Q: What is the target, and where is its site?

A: It is a Bacteroidota protein of the type 1 periplasmic binding fold superfamily. The site combines strands and loops with a hydrophobic stretch near the N-terminus.

Q: The target sequence is MKKNFKLFLAAAIFGSVALTSCSKDNEESNDEELITTVALSFTPVGGGTTNTFQFRDVDGPGGNPPVIDEIVLSPGMAYNMSVRVLNESVTPTEDITIEINNESTSHRFYHLPSAASGIVVDNLNTDGNGITLGVTGRVTTGVASTGTYRVVLRHYGATPPDKVEADPVDSPKSSSDIDITFSARVE

The starting binder, a nanobody, is QVQLVESGGGSVQAGGSLRLSCAASGSTFIIYAVGWFRQAPGKEREGVAALRLTDGSTYYANSVKGRFTVSLDNAKNTVYLQMNSLKPEDTALYYCAAAVAFLSGRDRLEAYYYWGQGTQVTVSA

Folding the sequences together gives this model.
């Protein structure tokens, strides 16, 4: 079945207004990459075991609910963080992160830990214009806590891309490709 | 996982009002959006209204726009559907449903993995 049902009422009723603007492009949707997996990896600065936490929805639409890991980090730590975006529904697995990097000026990750988590994100990598891309960065933890860690990937459709550092996560210049909130625990 | 419980259905005459409630509980996941859907006998399930919890954005089907309002009570973890000026064609089994994430390139209905059992709304002429 073609995935042209984004014209049906349910597609129009979803909370993401940006996708309703695509109502006329049914025949081109088949080339869009399918995202099944978003992985965050945290490696202690100075070395140690990398801890990876995933959102996975490989059964595809209409299947079983996604599996979402809780992010669990140690207190008082600094980590090197990276994001990986995959399509695991195909063999070999497609690493969509490669395309995101190749089109860095039209993409931006936002890393939005809740204040309750005490998690701080900085040193996010940048695109060729020096504006945040956010595929890698540094994450530091405070005291033991429970909170959330929200990851948003925005896509800028203008030619040339009109991304600037001051853009908020909900900027009308862009639309979301990913919006996932992980539970996060520092312990 | 996420549990959703609807309430507030019932019978009303045309022109009347009802308020449906959708109480959410029992999840380690953060809910991205809550949608209200309805299905009349012999018809396909259709979307009615939605609330995106990350920024409070709302959406309404054309058939209910101006008559229905979706809202959130954070303190009670409850989403409401206020239905005013009800018409016989609004008669249906009403469901709330939750999406826990957004990923582009998918049908919107398929993002709603968690569904309540439904509450009947009957509008008599």
């Amino acid at each position: 079945m073609k995935k042209n049902f984004k014209l049906f009422l349910a597609a129009a009723i979803f909370g993401s207004v940006a996708l309703t603007s695509c109502s006329k492009d049914n025949e081109e949707s088949n080339d869009e990459e399918l995202i099944t997996t978003v992985a965050l990896s945290f490696t202690p600065v100075g070395g140690g075991t990398t801890n990876t936490f995933q959102f996975r929805d490989v059964d595809g639409p209409g299947g079983n609910p996604p599996v979402i890991d809780e992010i669990v980090l140690s207190p008082g730590m600094a980590y090197n963080m990276s994001v990986r975006v995959l399509n695991e529904s195909v063999t070999p697995t497609e690493d969509i992160t490669i395309e995101i990097n190749n089109e860095s000026t039209s993409h931006r990750f936002y890393h939005l830990p809740s204040a309750a988590s005490g998690i701080v994100v900085d040193n996010l990598n940048t695109d060729g214009n020096g504006i945040t891309l956010g595929v890698t960065g540094r994450v530091t933890t405070g005291v033991a806590s429970t909170g959330t860690y929200r990851v948003v990937l925005r896509h800028y459709g203008a030619t040339p891309p009109d991304k600037v550092e001051a853009d908020p996560v909900d900027s009308p210049k862009s639309s979301s490709d990913i919006d996932i909130t992980f539970s996060a625990r520092v312990e | 996982q996420v549990q959703l419980v609807e309430s507030g259905g019932g019978s009303v005459q045309a022109g009347g009002s009802l308020r449906l409630s959708c109480a959410a509980s029992g999840s380690t996941f953060i809910i991205y959006a809550v949608g209200w859907f309805r299905q009349a006998p012999g018809k396909e399930r259709e979307g009615v209204a939605a609330l995106r919890l990350t920024d409070g954005s709302t959406y309404y089907a054309n058939s209910v726009k101006g008559r229905f309002t979706v809202s959130l009570d954070n303190a009670k973890n409850t989403v409401y559907l206020q239905m005013n000026s009800l018409k016989p064609e609004d008669t249906a089994l009403y469901y709330c449903a939750a999406a826990v994430a957004f990923l582009s390139g998918r049908d919107r209905l398929e993002a709603y993995y968690y569904w309540g059992q439904g509450t009947q709304v009957t509008v008599s002429a």

What is the evidence for each effect?

A: Every structure and binding outcome here is computed, not measured. Numbering runs sequentially along each chain rather than following an antibody scheme. Replacements are always in the binder, and each design is compared with the template, the best so far.

Q: Take Arg52 to Leu and Tyr59 to Ile, in CDR2. Arg52 grazes target Ser16, and Tyr59 rests on target Ile13. Is this a stronger binder?

A: No, it is predicted to be weaker. Both new residues touch target Ile13, and Ile59 also reaches Phe14. The binder shifts and its Arg108 leaves target Leu19, which may offset the added hydrophobic contact.

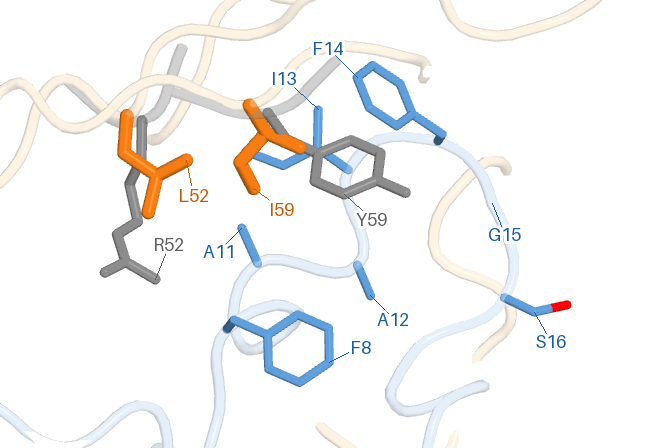
Arg52 to Leu and Tyr59 to Ile near target Ile13, Phe14 and Ser16, with old side chains gray, new ones orange and target residues blue. The close-ups each come from a single predicted structure, whose polar contacts are dashed; the discussion ignores those that don't recur across predictions.

Q: Imagine Arg108 to Phe and Leu109 to Glu, in CDR3. Arg108 lies against target Ala10, Ala11, Phe14 and Leu19, while Leu109 has no steady contact. How would affinity compare?

A: Predicted affinity is higher, and this becomes the template. Phe108 only brushes target Ile13, and Glu109 makes no lasting contact, so new contacts don't explain the gain. Removing a charge from hydrophobic surroundings may help.

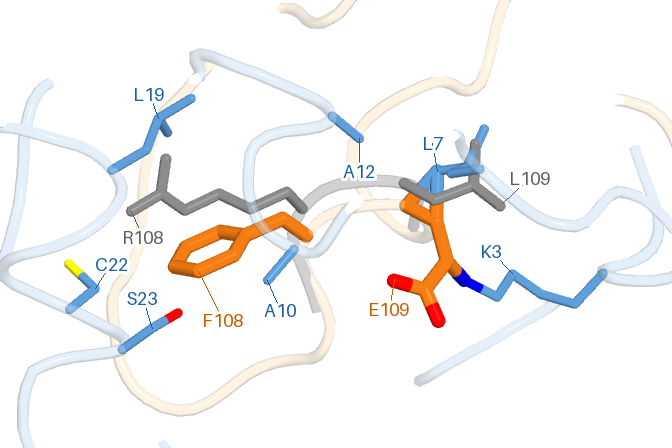
Arg108 to Phe and Leu109 to Glu, with target Ala10, Ala12 and Leu19.

Q: Thr54 in CDR2 touches target Arg150. Ser104 in CDR3 hydrogen-bonds to target Asp177 through both backbone and side chain. How do Thr54 to Leu and Ser104 to Gly alter the interaction?

A: The modelled interaction is greatly diminished. Leu54 moves to target Val169, and Gly104 makes backbone bonds with target Ile35 and Asp177. Glycine may loosen the loop, and the shift also brings binder Arg52 near the like-charged target Arg154.

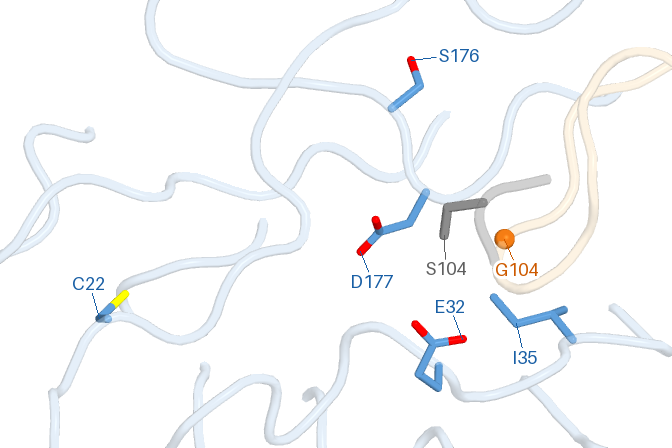
Ser104 to Gly, with target Ile35, Ser176 and Asp177.

Q: Phe102 in CDR3 lies on target Ser176 and Asp177 and pairs its backbone with Asp179. Ser104 bonds to target Asp177. What is the consequence of Phe102 to Met with Ser104 to Ile?

A: Reduced binding is predicted. The backbone bonds survive, and Ile104 adds contact with target Ile35. Losing the aromatic ring or the serine hydroxyl could be responsible.

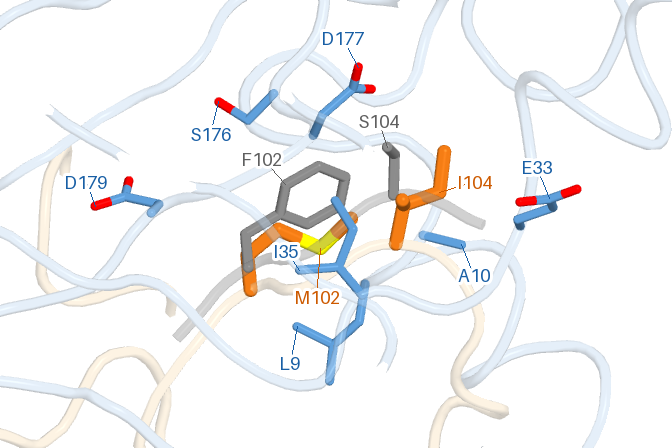
Phe102 to Met and Ser104 to Ile, with target Ile35, Ser176, Asp177 and Asp179.

Q: In CDR3, Phe108 skims target Ile13, and Tyr112 has no steady partner. True or false: Phe108 to Met with Tyr112 to Glu binds less tightly?

A: True, far less tightly by prediction, and no reliable pose emerges. Glutamate might suit the nearby hydrophobic stretch poorly, but there are no contacts to confirm that.

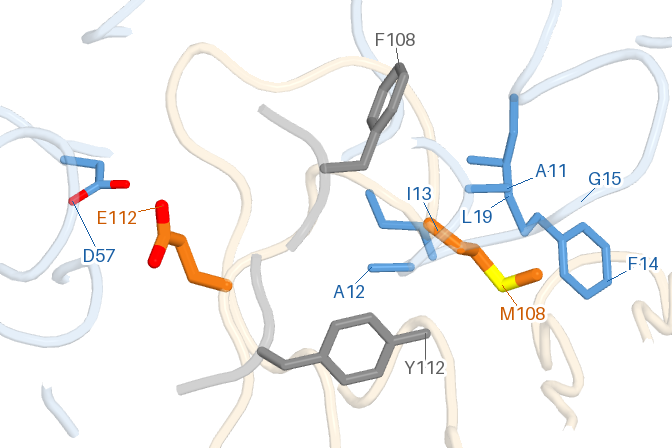
Phe108 to Met and Tyr112 to Glu laid onto the template's pose, near target Ile13, Phe14 and Leu19.

Q: Next come Leu51 to Ile and Arg52 to Met in CDR2, with Tyr112 to Phe. None of the old residues holds a steady target contact. Is this binder stronger?

A: No, it is computed to be weaker. Met52 and Phe112 both reach target Phe14, while Ile51 stays clear. The contacts don't explain the loss, though again extra hydrophobic contact here brings no net gain.

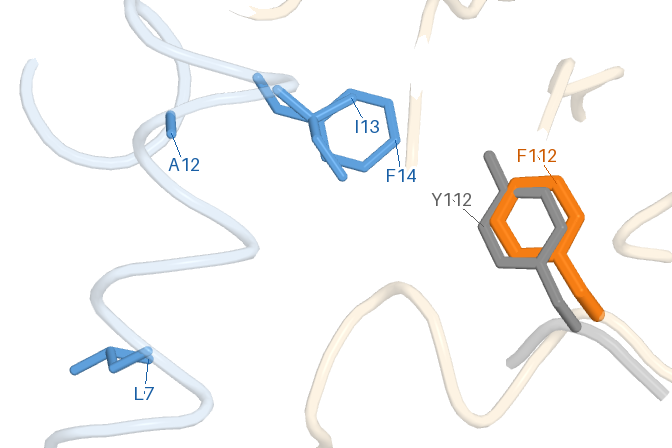
Tyr112 to Phe, with target Ile13 and Phe14.

Q: Imagine Thr54 to Ser, Phe108 to Ile and Glu109 to Arg. Thr54 touches target Arg150, Phe108 grazes target Ile13, and Glu109 is free. How would affinity compare?

A: Expected affinity is lower. Ser54 only skims target Arg150 and Asp179, Ile108 settles on target Ser16 and Val17, and Arg109 brushes target Leu7 and Phe8. The shift may be the cost, as binder Ile30 leaves target Thr148 and Thr181, and binder Val100 leaves target Ile68.

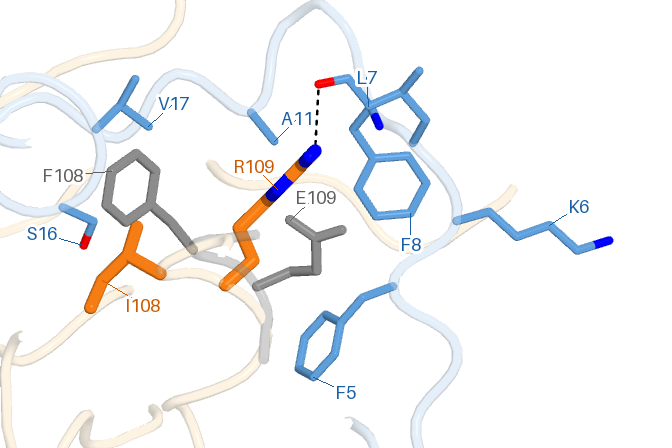
Phe108 to Ile and Glu109 to Arg, with target Leu7, Phe8, Ser16 and Val17.

Q: In CDR3, Asp107 has no steady contact, while Tyr113 hydrogen-bonds to target Asp57 and covers Asn64, Pro65 and Pro66. How do Asp107 to Asn and Tyr113 to His alter the interaction?

A: The predicted interaction is enhanced, making this the template. His113 keeps only target Pro66, and Asn107 grazes target Val17. Binder Leu103 gains target Ile180, although binder Ser104 loses a side-chain bond to target Asp177. Shedding a negative charge near an acidic site may help, but neither replacement is tested alone.

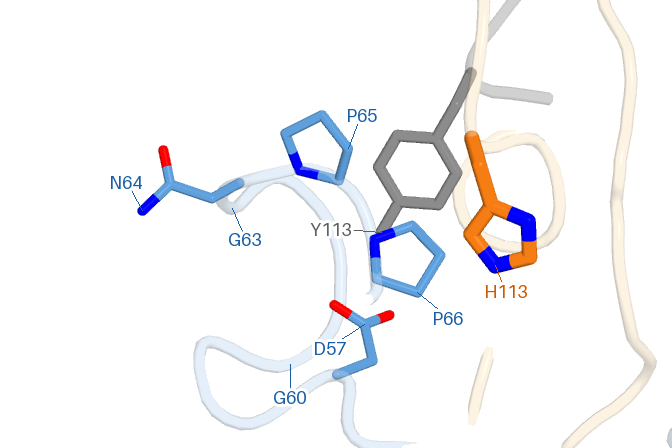
Tyr113 to His, with target Asp57, Asn64, Pro65 and Pro66.

Q: Phe102 still sits along target Ser176, Asp177 and Asp179, and Phe108 now rests on target Ala18. What follows from Phe102 to Glu with Phe108 to Lys?

A: Binding is predicted to fall. Glu102 keeps the backbone bond and touches target Val17, but its charge sits close to target Asp179, probably causing repulsion. Lys108 makes only glancing contact with target Cys22 and Ser23.

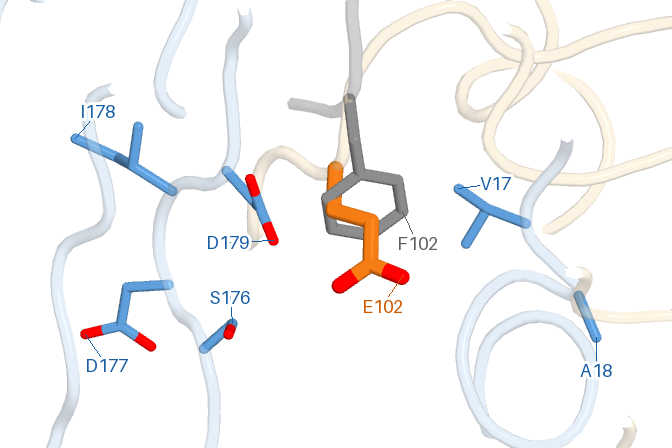
Phe102 to Glu, with target Val17, Asp177 and Asp179.

Q: Ala101 in CDR3 nestles against target Phe55 and Ile180, and Ser104 pairs its backbone with target Ile35 and Asp177. True or false: Ala101 to Glu with Ser104 to Tyr binds less tightly?

A: True, and the predicted loss is large. The binder adopts a different pose, with Glu101 brushing target Pro61 and Tyr104 on target Leu34 and Gly60. The backbone pairing at 104 is gone, suggesting that one or both larger side chains don't fit.

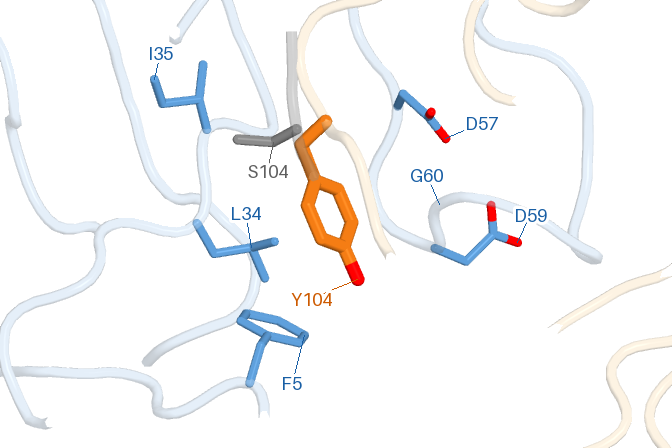
Ser104 to Tyr, with the old binder laid onto the new pose, near target Leu34, Ile35 and Gly60.

Q: Consider Ala99 to Asp and Phe102 to Pro, in CDR3. Ala99 has no steady contact, and Phe102 bonds through its backbone to target Asp179. Is this a stronger binder?

A: No, it is predicted to be much weaker, without a dependable pose. Proline lacks the amide hydrogen used in strand pairing, and Asp99 adds charge near an acidic strand. Either could contribute.

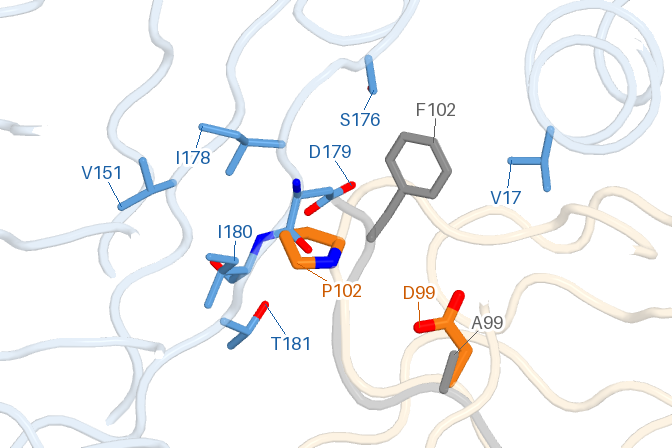
Ala99 to Asp and Phe102 to Pro laid onto the template's pose, near target Ile178, Asp179 and Ile180.

Q: Imagine Ala101 to Pro and Tyr114 to Asp. Ala101 touches target Phe55 and Ile180, and Tyr114, at the end of CDR3, rests on target Pro65. How would affinity compare?

A: Computed affinity is far lower, and the binder's placement is uncertain. Proline may distort the backbone beside the paired segment, while aspartate gives up a ring that suits packing against proline.

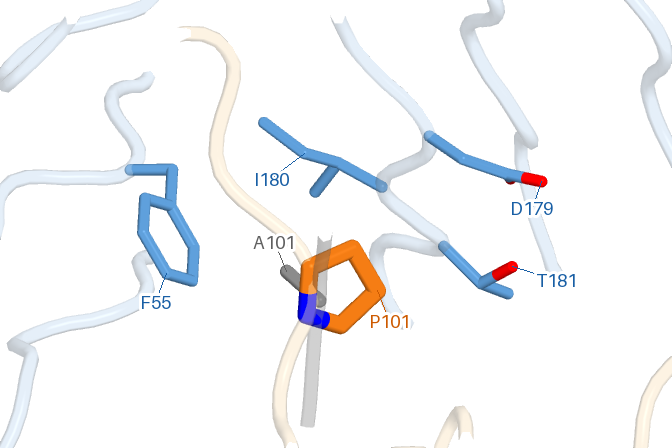
Ala101 to Pro laid onto the template's pose, near target Phe55 and Ile180.

Q: Leu103 in CDR3 sits among target Ile35, Phe55, Ile178 and Ile180, and Ser104 lies against target Asp177. How do Leu103 to Tyr and Ser104 to Asp alter the interaction?

A: It is sharply diminished in the prediction, which yields no trustworthy pose. Tyrosine may be too bulky for that hydrophobic pocket, and aspartate would plausibly repel target Asp177.

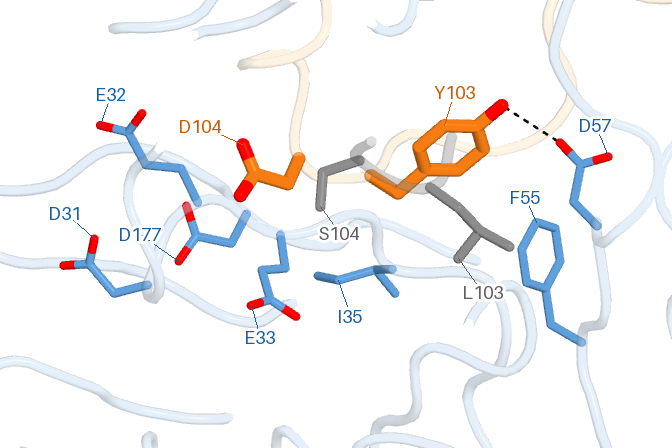
Leu103 to Tyr and Ser104 to Asp, with target Ile35, Phe55 and Asp177.

Q: Thr54 touches target Arg150, Phe102 lies on target Ser176 and Asp177, and Glu110 in CDR3 meets target Pro61. What is the consequence of Thr54 to Asn, Phe102 to Leu and Glu110 to Arg?

A: Reduced binding is expected. Asn54 hydrogen-bonds to target Asp179. Leu102 keeps its backbone bond and spreads to target Leu9, Ile13 and Ile178, while Arg110 bonds to the backbone of target Asp57 and Asp59. These richer contacts leave the decline unexplained.

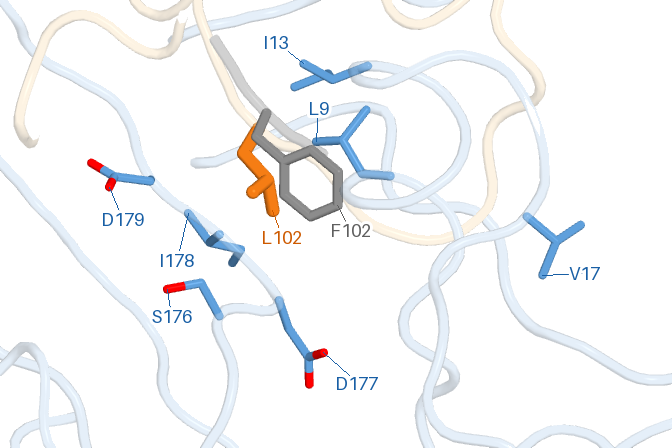
Phe102 to Leu, with target Leu9, Ile13 and Ser176 through Asp179.

Q: Phe29 in CDR1 and Leu53 in CDR2 have no steady contacts, and Phe108 rests on target Ala18. True or false: combining Phe29 to Pro, Leu53 to Trp and Phe108 to Gly gives looser binding?

A: False; tighter binding is predicted, and this becomes the template. Pro29 meets target Ile68, Trp53 stays off the target, and Gly108 skims target Ala18 and Thr20. Binder Val100 regains target Pro66 and binder Ser104 its bond to target Asp177, though binder Leu103 leaves target Ile180. The loops may seat better, but no single replacement can take the credit.

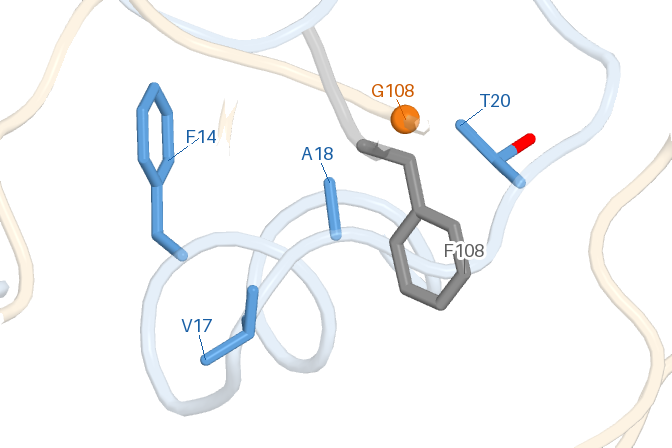
Phe108 to Gly, with target Val17, Ala18 and Thr20.

Q: Which design is best overall?

A: That one, predicted to bind far better than the start, with a confidently modelled interface. It carries Pro29, Trp53, Asn107, Gly108, Glu109 and His113.

Its sequence is QVQLVESGGGSVQAGGSLRLSCAASGSTPIIYAVGWFRQAPGKEREGVAALRWTDGSTYYANSVKGRFTVSLDNAKNTVYLQMNSLKPEDTALYYCAAAVAFLSGRNGEEAYHYWGQGTQVTVSA

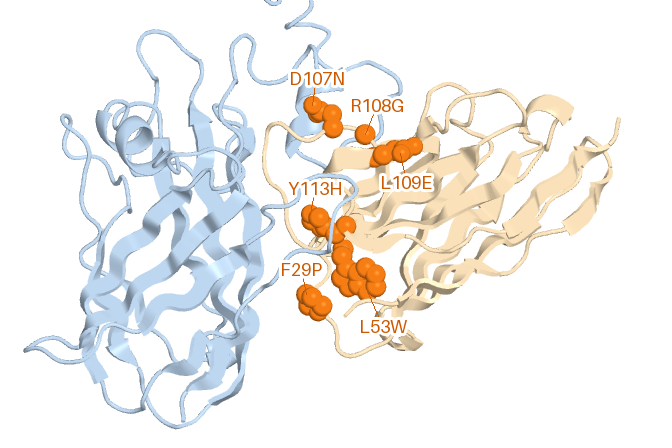
The final complex, with the target pale blue, the binder pale orange and side chains that differ from the start as orange spheres.

Q: What does this target want from a binder?

A: The predictions favor an intact CDR3 core: small Ala101 against target Phe55 and Ile180, aromatic Phe102 pairing its backbone with target Asp179, aliphatic Leu103 among target Ile35, Phe55 and Ile178, and small, polar Ser104 on target Asp177. Every design altering that core fares worse, though always with more than one replacement.

Around it, binder Arg106 forms a salt bridge with target Asp57, while binder Pro29, Val100, His113 and Tyr114 offer rings or hydrophobic surface to target Pro65, Pro66 and Ile68. Position 108 needs no large side chain.

The predictions disfavor proline, acidic residues or added bulk in the core, and extra contacts with the target's N-terminal stretch are no reliable route to improvement.